An antibody approaching this site on an ACT domain-containing protein from Pseudonocardia sulfidoxydans faces a mixed chemical problem. Two helical segments, a loop and a short stretch of strand present numerous arginines alongside acidic and hydrophobic side chains, so opposite charges and nonpolar surface must be accommodated together.

Target sequence: MTALLSDRAAAPAVTYPSHRRVTAYVAGGLDGVLRVVTMLRGRRYKVRDLSVEVCDGVVESVVSCTVALTADEAALLVERLRRMPAVVSAEQV

Starting antibody Fv: VH: EVQLQQSGVELVRAGSSVKMSCKASGYTFTSGDMNWVKQRPGQGLEWIGYNWPPTDETAYNEKFKGKTTLTVDKSSSTAYMQLRSLTSEDSAVYFCARGADKLNPDILDYWGQGTTLTVSS VL: DIQMTQIPSSLSASLGDRVSISCRASQDIFGALNWYQQKPDGTIKLLIYFASKLHSGVPSRFSGSGSGTDYSLTISNLEQEDIATYFCQQYFSEPLTFGGGTKLEIK

Predicted structure:
């Protein structure tokens, strides 16, 4: 799935940032959510419409946001989220 | 045109400190990170860290933490790197390099000419 | 830290040749890879970002490709001005790390 990011030939196509929805499913309750939000802030992603549903125990919290990114930048963000210890899964919606 | 003009050659004694500069022009200084990179003779490149001028926030490669201090002067559009407790291992060319934009700060699109530092015993 | 291995360390080729330089990451970097050119006078400039995207003003004879852990820079129709050392750099995670470089000479 994520391997498609680098398989495209060097194309001349113009890519513009657009508003893209990203969702992360997060372990560790509020502490896990804080780690995700901190990463987004630290990398200075332009986040809009941030929504968070905090869940304790074995139920995953949900962090969703809209970010102004190109397709390639959005795919990279999703992979960075997937590599965070607190993140169970992430996807672009 | 974007330009990063670095300070001149430094010859300093072991144990002392040095502060080198990188003056930016041709763009809004607060729009991108300022990175620093070390190149020892005949060797590759090592990322030292960056300063984010709007907030003076810094990040360091752990290898250089304690050795270096990165600062900026927004009024003169100048970034500074101070190296302390100099040894022969610090002899290198040091580059400043601009992060391309706030979404891609790790893409170093413009580089200074480099400052050569030689540390004598 | 993500280690970047470049091969070959040096390369000798003729004008007009097509050459390729390999860069391997110690883990998947998902295309977060740049290529830089360092001229003999020491000046450095960006060639390729995000594995395959050409930086503004860079001749189209330069191209980048790859995915996962394996990436390459290709120079078609080699010219005299291409004499330089080439570096890859990953930016998937900090610290940013560079390959050891490939010195290109014209024979």
């Amino acid at each position: 799935m994520t391997a498609l990011l680098s398989d495209r030939a060097a194309a001349p196509a113009v890519t513009y940032p657009s508003h893209r929805r990203v969702t992360a499913y997060v372990a560790g309750g509020l502490d896990g959510v804080l780690r995700v939000v901190t990463m987004l802030r630290g990398r200075r992603y332009k986040v809009r419409d941030l929504s968070v549903e905090v869940c304790d125990g074995v139920v995953e919290s949900v962090v969703s946001c809209t970010v102004a990114l190109t397709a390639d930048e959005a795919a990279l963000l999703v992979e960075r989220l997937r590599r965070m210890p607190a993140v169970v899964s992430a996807e672009q919606v | 045109e974007v330009q990063l003009q670095q300070s001149g050659v430094e010859l300093v004694r072991a144990g002392s400190s040095v502060k080198m500069s990188c003056k930016a022009s041709g763009y809004t200084f607060t729009s991108g990170d300022m990175n620093w990179v070390k190149q020892r003779p005949g060797q590759g490149l090592e990322w030292i860290g960056y300063n984010w001028p709007p907030t003076d926030e810094t990040a360091y490669n752990e290898k250089f933490k304690g050795k270096t201090t990165l600062t900026v002067d927004k009024s003169s559009s100048t970034a500074y790197m101070q190296l302390r407790s100099l040894t022969s291992e610090d002899s290198a060319v040091y580059f400043c390099a601009r992060g391309a934009d706030k979404l891609n700060p790790d893409i170093l699109d413009y580089w200074g000419q480099g400052t050569t530092l030689t540390v004598s015993s | 830290d993500i280690q970047m291995t470049q091969i070959p360390s040096s390369l000798s080729a003729s004008l007009g040749d097509r050459v390729s330089i390999s860069c391997r990451a110690s883990q998947d970097i998902f295309g977060a890879l740049n290529w830089y050119q360092q001229k003999p006078d020491g000046t450095i400039k960006l060639l390729i970002y995000f594995a395959s995207k050409l930086h503004s003003g860079v001749p189209s004879r330069f191209s980048g490709s790859g995915s996962g852990t394996d990436y390459s820079l290709t120079i078609s129709n080699l010219e005299q001005e291409d004499i330089a050392t080439y570096f890859c750099q990953q930016y998937f995670s900090e610290p940013l790390t560079f390959g050891g470089g490939t010195k290109l000479e014209i024979k």

All structures and outcomes here are computed rather than measured, with each effect resting on how a structure prediction model scores the interface. Each candidate is made from, and compared with, the best design so far, called the reference. Residues are numbered sequentially along each chain, not by an antibody convention.

## Candidate 1

Heavy-chain Pro105Ile with light-chain Gly31Lys is superior by the score. In CDR-H3, the proline only grazes target Arg44, whereas isoleucine lies against both Arg43 and Arg44, whose long stems offer nonpolar surface. In CDR-L1, lysine just reaches target Asp72, where glycine has no persistent contact. Heavy-chain Lys102 loses its proximity to the like-charged target Lys46, and light-chain Lys53 loses its salt bridge to Asp72. Neither edit can be credited alone, and both enter the reference.

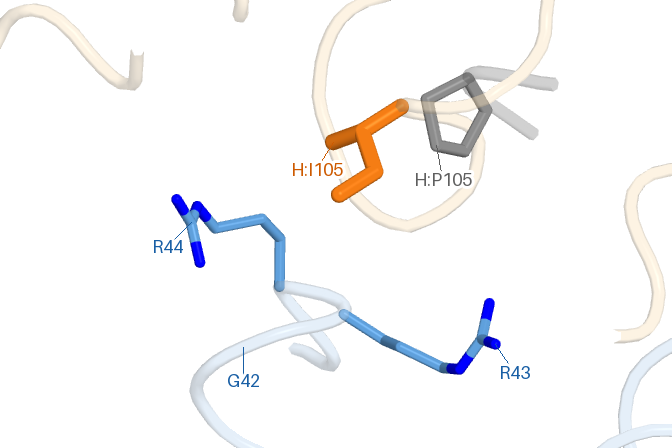
Heavy-chain Pro105Ile, with the old side chain in gray, the new one in orange and target Gly42, Arg43 and Arg44 in blue. Throughout, dashed lines are the polar contacts of just the one model drawn; the text counts only contacts that most of the models share.

## Candidate 2

Light-chain Gln27Leu and Phe50Leu together leave the score essentially level. Either residue at position 27 brushes target Arg83, and leucine at position 50 in CDR-L2 rests on target Asp72 as phenylalanine does. An aromatic ring thus seems dispensable for that contact. The reference stands.

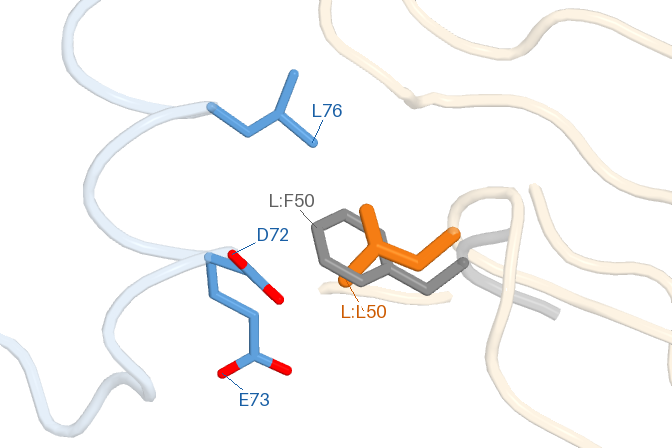
Light-chain Phe50Leu with target Asp72, Glu73 and Leu76.

## Candidate 3

The calculation favors heavy-chain Gly32His combined with Leu103Ile. Position 32 in CDR-H1 has no lasting target contact before or after, and isoleucine in CDR-H3 covers the same target Tyr45, Leu69 and Glu73 as leucine. The salt bridge from light-chain Lys53 to target Asp72 returns, but contacts at the edited positions do not explain the gain. Both edits are carried forward.

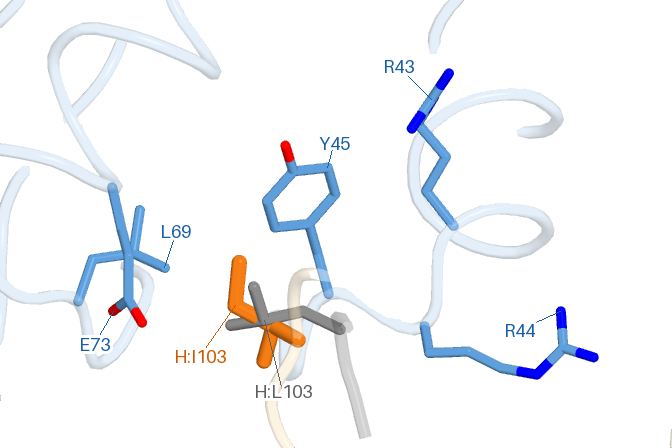
Heavy-chain Leu103Ile with target Arg43, Arg44, Tyr45, Leu69 and Glu73.

## Candidate 4

Heavy-chain Glu57Ile is inferior by the score. The CDR-H2 glutamate forms a salt bridge with target Arg41, which isoleucine scarcely reaches and cannot neutralize. As this is the only edit, the lost charge pair is the likely cause, and glutamate stays.

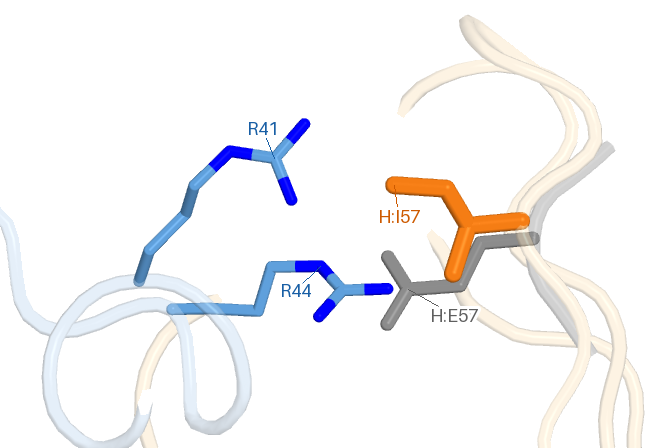
Heavy-chain Glu57Ile with target Arg41 and Arg44.

## Candidate 5

Heavy-chain Ile103Glu paired with light-chain Tyr91Gln is disfavored by the calculation. Isoleucine's packing against target Tyr45, Leu69 and Glu73 gives way to glancing contacts with Ala68, Leu69 and Glu73. In CDR-L3, glutamine keeps the backbone hydrogen bond to target Arg80 and adds one to Arg43, while light-chain Phe50 gains contact with Glu73. A carboxylate plausibly suits the partly hydrophobic, partly acidic patch poorly, although its effect is not isolated. Neither edit is kept.

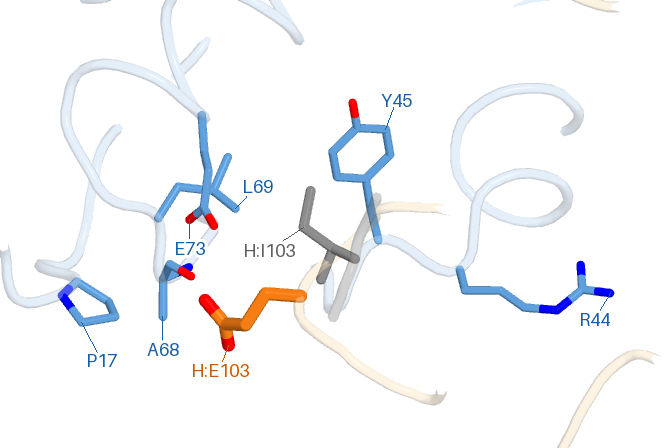
Heavy-chain Ile103Glu with target Tyr45, Ala68, Leu69 and Glu73 among the residues drawn.

## Candidate 6

With light-chain Phe30Leu and Phe50Tyr, the design is far inferior by the score. Leucine in CDR-L1 retains contact with target Glu79 and adds Leu76, while tyrosine sits on Asp72 like the phenylalanine it replaces. Light-chain Asp28 gains a backbone hydrogen bond to target Arg83, and heavy-chain Ile103 loses Leu69. These modest shifts do not account for so large a decline. The reference is unchanged.

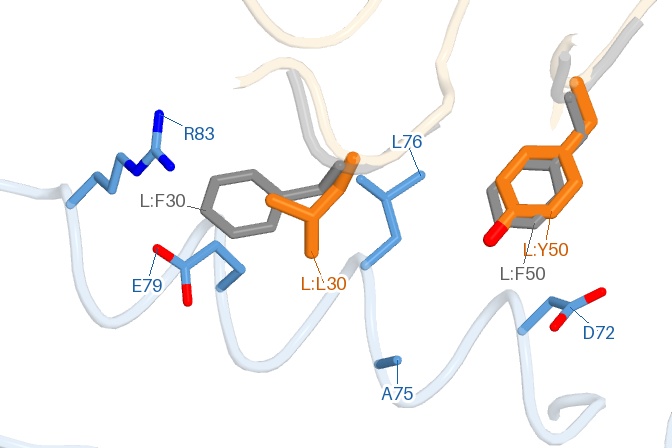
Light-chain Phe30Leu and Phe50Tyr with target Asp72, Ala75, Leu76, Glu79 and Arg83.

## Candidate 7

The calculation strongly disfavors heavy-chain Asp106Val. The CDR-H3 aspartate forms a salt bridge with target Arg43, whereas valine finds no stable partner, and the adjacent heavy-chain Ile105 also loses its hold on Arg43. The acid probably both balances the arginine's charge and positions this part of the loop. Aspartate is retained.

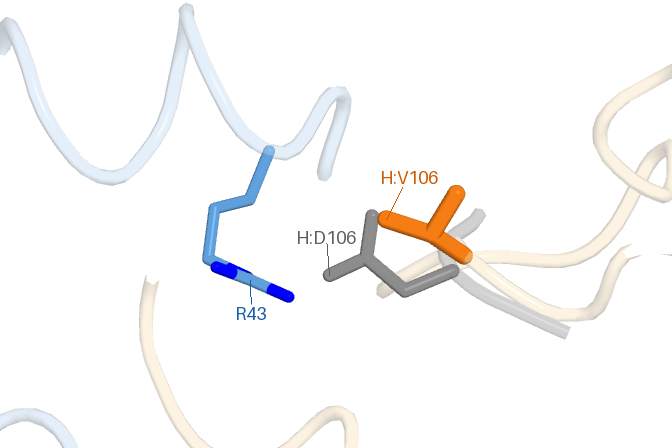
Heavy-chain Asp106Val with target Arg43.

## Candidate 8

Light-chain Ser93Asp is neither favored nor disfavored by the calculation. A slight contact with target Arg43 is exchanged for a salt bridge from CDR-L3 to Arg83. The new pair may only repay the cost of removing water from its charges, so a salt bridge need not bring a gain. Serine stays.

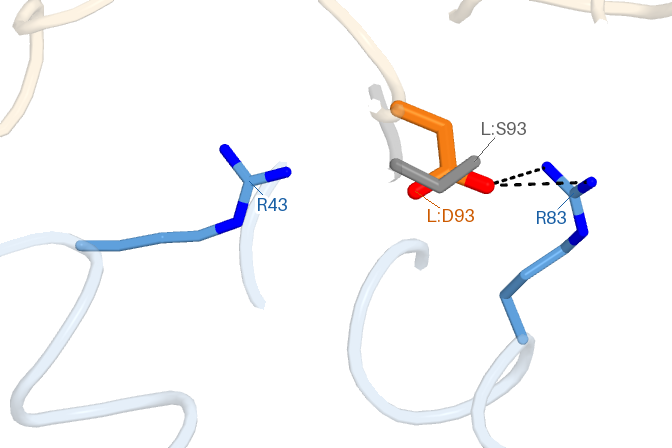
Light-chain Ser93Asp with target Arg43 and Arg83.

## Candidate 9

Heavy-chain Asp106His together with light-chain Phe30Leu proves inferior by the score. Histidine only skims target Arg43, without aspartate's salt bridge, and light-chain Lys53 parts from target Asp72. Leucine extends the contact at position 30 from target Glu79 to Ala75 and Leu76. The result agrees with a need for an acid at heavy-chain 106, though the leucine may contribute. Both edits are dropped.

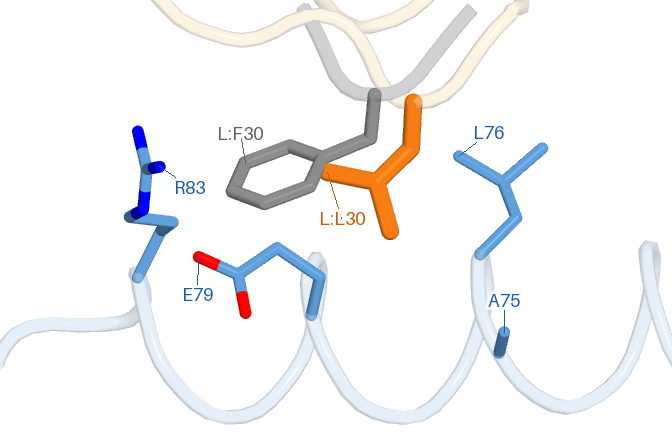
Light-chain Phe30Leu with target Ala75, Leu76, Glu79 and Arg83.

## Candidate 10

Heavy-chain Asp33Tyr with light-chain Phe92Asp is heavily disfavored by the calculation. In the reference, the CDR-H1 aspartate pairs with target Arg44, while the CDR-L3 phenylalanine lies across Leu76, Glu79, Arg80 and Arg83 and makes backbone hydrogen bonds to Arg43 and Arg80. The edited complex cannot be placed reliably, so its contacts are unknown. Removing a charge partner or putting an acid near target Leu76 and Glu79 could each be responsible. The reference stands.

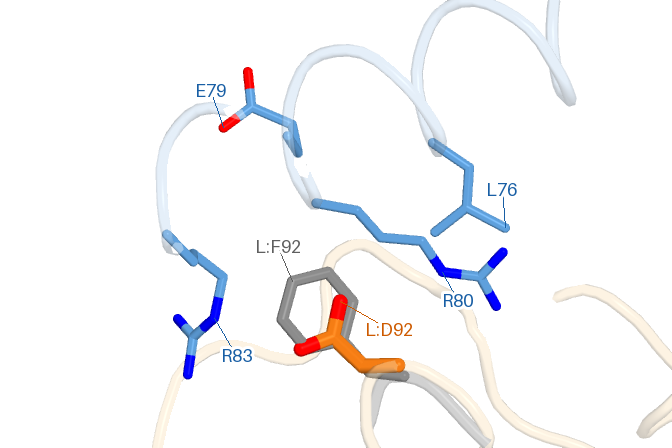
Light-chain Phe92Asp with target Leu76, Glu79, Arg80 and Arg83.

## Candidate 11

The score is about the same after heavy-chain Ile107Val and light-chain Phe92Ser. Neither residue at position 107 engages the target consistently. Serine gives up phenylalanine's broad packing and backbone bonds, and instead hydrogen-bonds to target Arg83. Light-chain Phe30 gains target Ala75 and Leu76, and light-chain Lys31 settles against Asp72, perhaps compensating, although heavy-chain Ile103 loses Leu69 and light-chain Lys53 loses its salt bridge. The ring at position 92 appears replaceable in this setting, but neither edit is adopted.

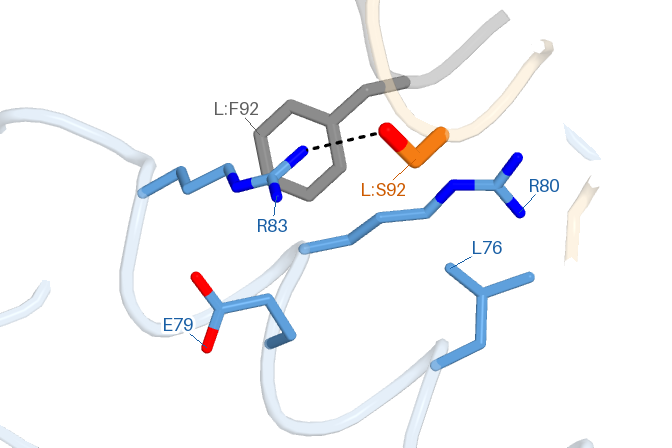
Light-chain Phe92Ser with target Leu76, Glu79, Arg80 and Arg83.

## Candidate 12

Light-chain Phe30Leu and Lys53Arg yield a design that is inferior by the score. Leucine again adds target Ala75 and Leu76 to Glu79, and arginine moves the CDR-L2 salt bridge from target Asp72 to Glu73. Light-chain Lys31 pairs with Asp72, and light-chain Phe50 gains Glu73. These seemingly useful contacts leave the decline unexplained. Phe30Leu has now accompanied three declines, which casts suspicion on it without isolating it. The reference is kept.

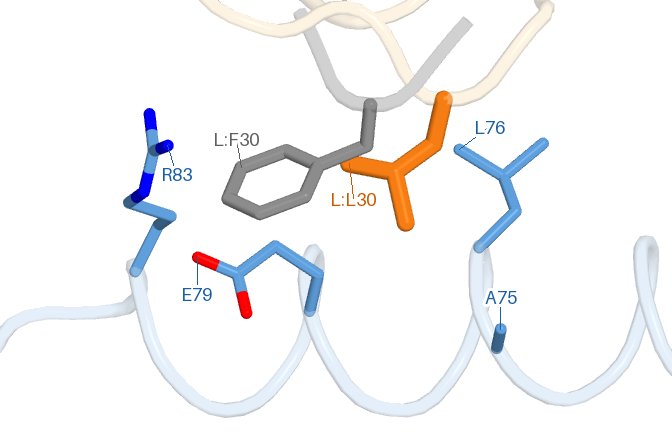
Light-chain Phe30Leu with target Ala75, Leu76, Glu79 and Arg83.

## Candidate 13

Heavy-chain Ile105Lys is favored by the calculation. Packing against target Arg43 and Arg44 is replaced by a positive charge near Arg43, ordinarily a repulsive arrangement. Meanwhile, heavy-chain Asn104 gains a hydrogen bond to target Glu73, and heavy-chain Ile103 loses Leu69. A shift in CDR-H3 may underlie the gain, but the lysine's own contacts do not explain it. The edit joins the reference.

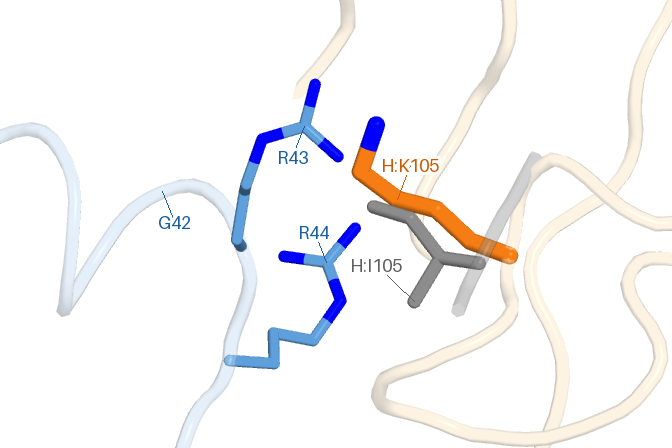
Heavy-chain Ile105Lys with target Gly42, Arg43 and Arg44.

## Candidate 14

Heavy-chain Lys102Gly with Leu108Phe is on a par with the reference by the score. Position 102 remains in marginal contact with target Arg43 and Arg44, and position 108 has no steady partner in either form. Heavy-chain Lys105 now packs against both arginines and sheds its close charge approach to Arg43. The loss of the bonds from heavy-chain Asn104 to target Glu73 and light-chain Lys53 to target Asp72 may offset this. Neither edit is carried forward.

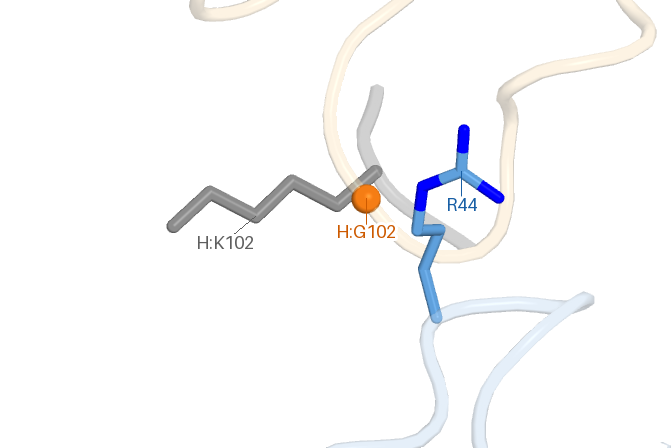
Heavy-chain Lys102Gly with target Arg44.

## Candidate 15

Heavy-chain Pro54Lys and Lys102Gly, combined with light-chain Phe30Val, are superior by the score. Position 54 in CDR-H2 makes no regular target contact either way, and position 102 still only grazes target Arg43 and Arg44. Valine spreads the contact at position 30 from target Glu79 to Ala75 and Leu76, but leucine does likewise in disfavored candidates, so this coverage is not a sufficient explanation.

Heavy-chain Trp52 gains target Arg41, and heavy-chain Lys105 lies against Arg44 despite their like charges. The links from heavy-chain Asn104 to target Glu73, light-chain Lys53 to Asp72 and the light-chain Phe92 backbone to Arg43 disappear. No edit is isolated, and all three are kept.

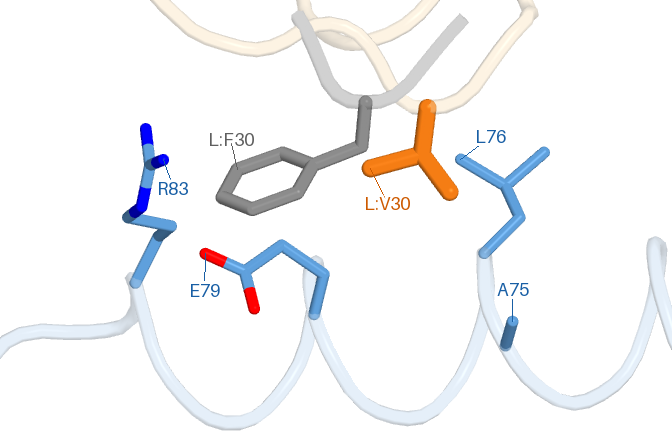
Light-chain Phe30Val with target Ala75, Leu76, Glu79 and Arg83.

## The resulting design

Candidate 15 is the best overall, far superior to the start by the score and with a confidently predicted interface. It carries heavy-chain Gly32His, Pro54Lys, Lys102Gly, Leu103Ile and Pro105Lys, and light-chain Phe30Val and Gly31Lys.

Final sequence: VH: EVQLQQSGVELVRAGSSVKMSCKASGYTFTSHDMNWVKQRPGQGLEWIGYNWPKTDETAYNEKFKGKTTLTVDKSSSTAYMQLRSLTSEDSAVYFCARGADGINKDILDYWGQGTTLTVSS VL: DIQMTQIPSSLSASLGDRVSISCRASQDIVKALNWYQQKPDGTIKLLIYFASKLHSGVPSRFSGSGSGTDYSLTISNLEQEDIATYFCQQYFSEPLTFGGGTKLEIK

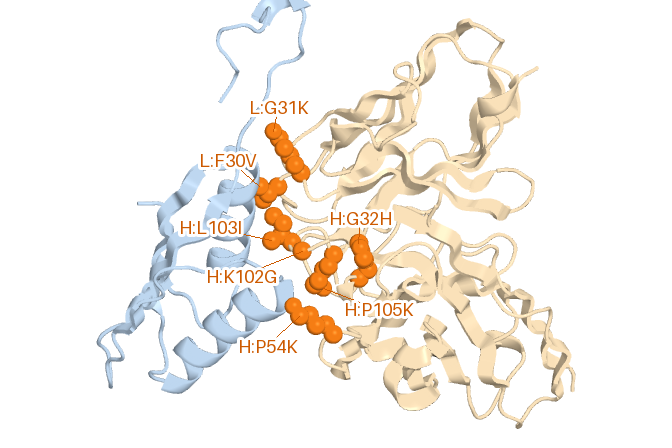
The final complex, with the target in pale blue, the binder in pale orange and side chains that differ from the start as orange spheres.

## What the target wants

The predictions favor heavy-chain acids facing the target's run of arginines: Asp106 for Arg43, Glu57 for Arg41 and, on less direct evidence, Asp33 for Arg44. Heavy-chain Trp52, never varied, packs against Arg41 and Arg44. A hydrophobic residue at heavy-chain 103 appears to suit the patch around target Tyr45, and lysine is favored over isoleucine at heavy-chain 105 despite the nearby positive charges.

In the modelled complex, light-chain Val30, Ala32 and Phe92 provide nonpolar cover around target Leu76, although a design with serine at 92 is tolerated. Light-chain Phe50 and Lys31 meet target Asp72 by packing and charge respectively, and light-chain 91 and 92 make backbone hydrogen bonds to target Arg80.

The predictions argue most clearly against removing the acids at heavy-chain 106 and 57. Combined edits also counsel caution with loss of heavy-chain Asp33, acids at heavy-chain 103 or light-chain 92, and leucine, tyrosine or arginine at light-chain 30, 50 or 53 respectively. Added contacts alone, even salt bridges, do not ensure stronger predicted binding.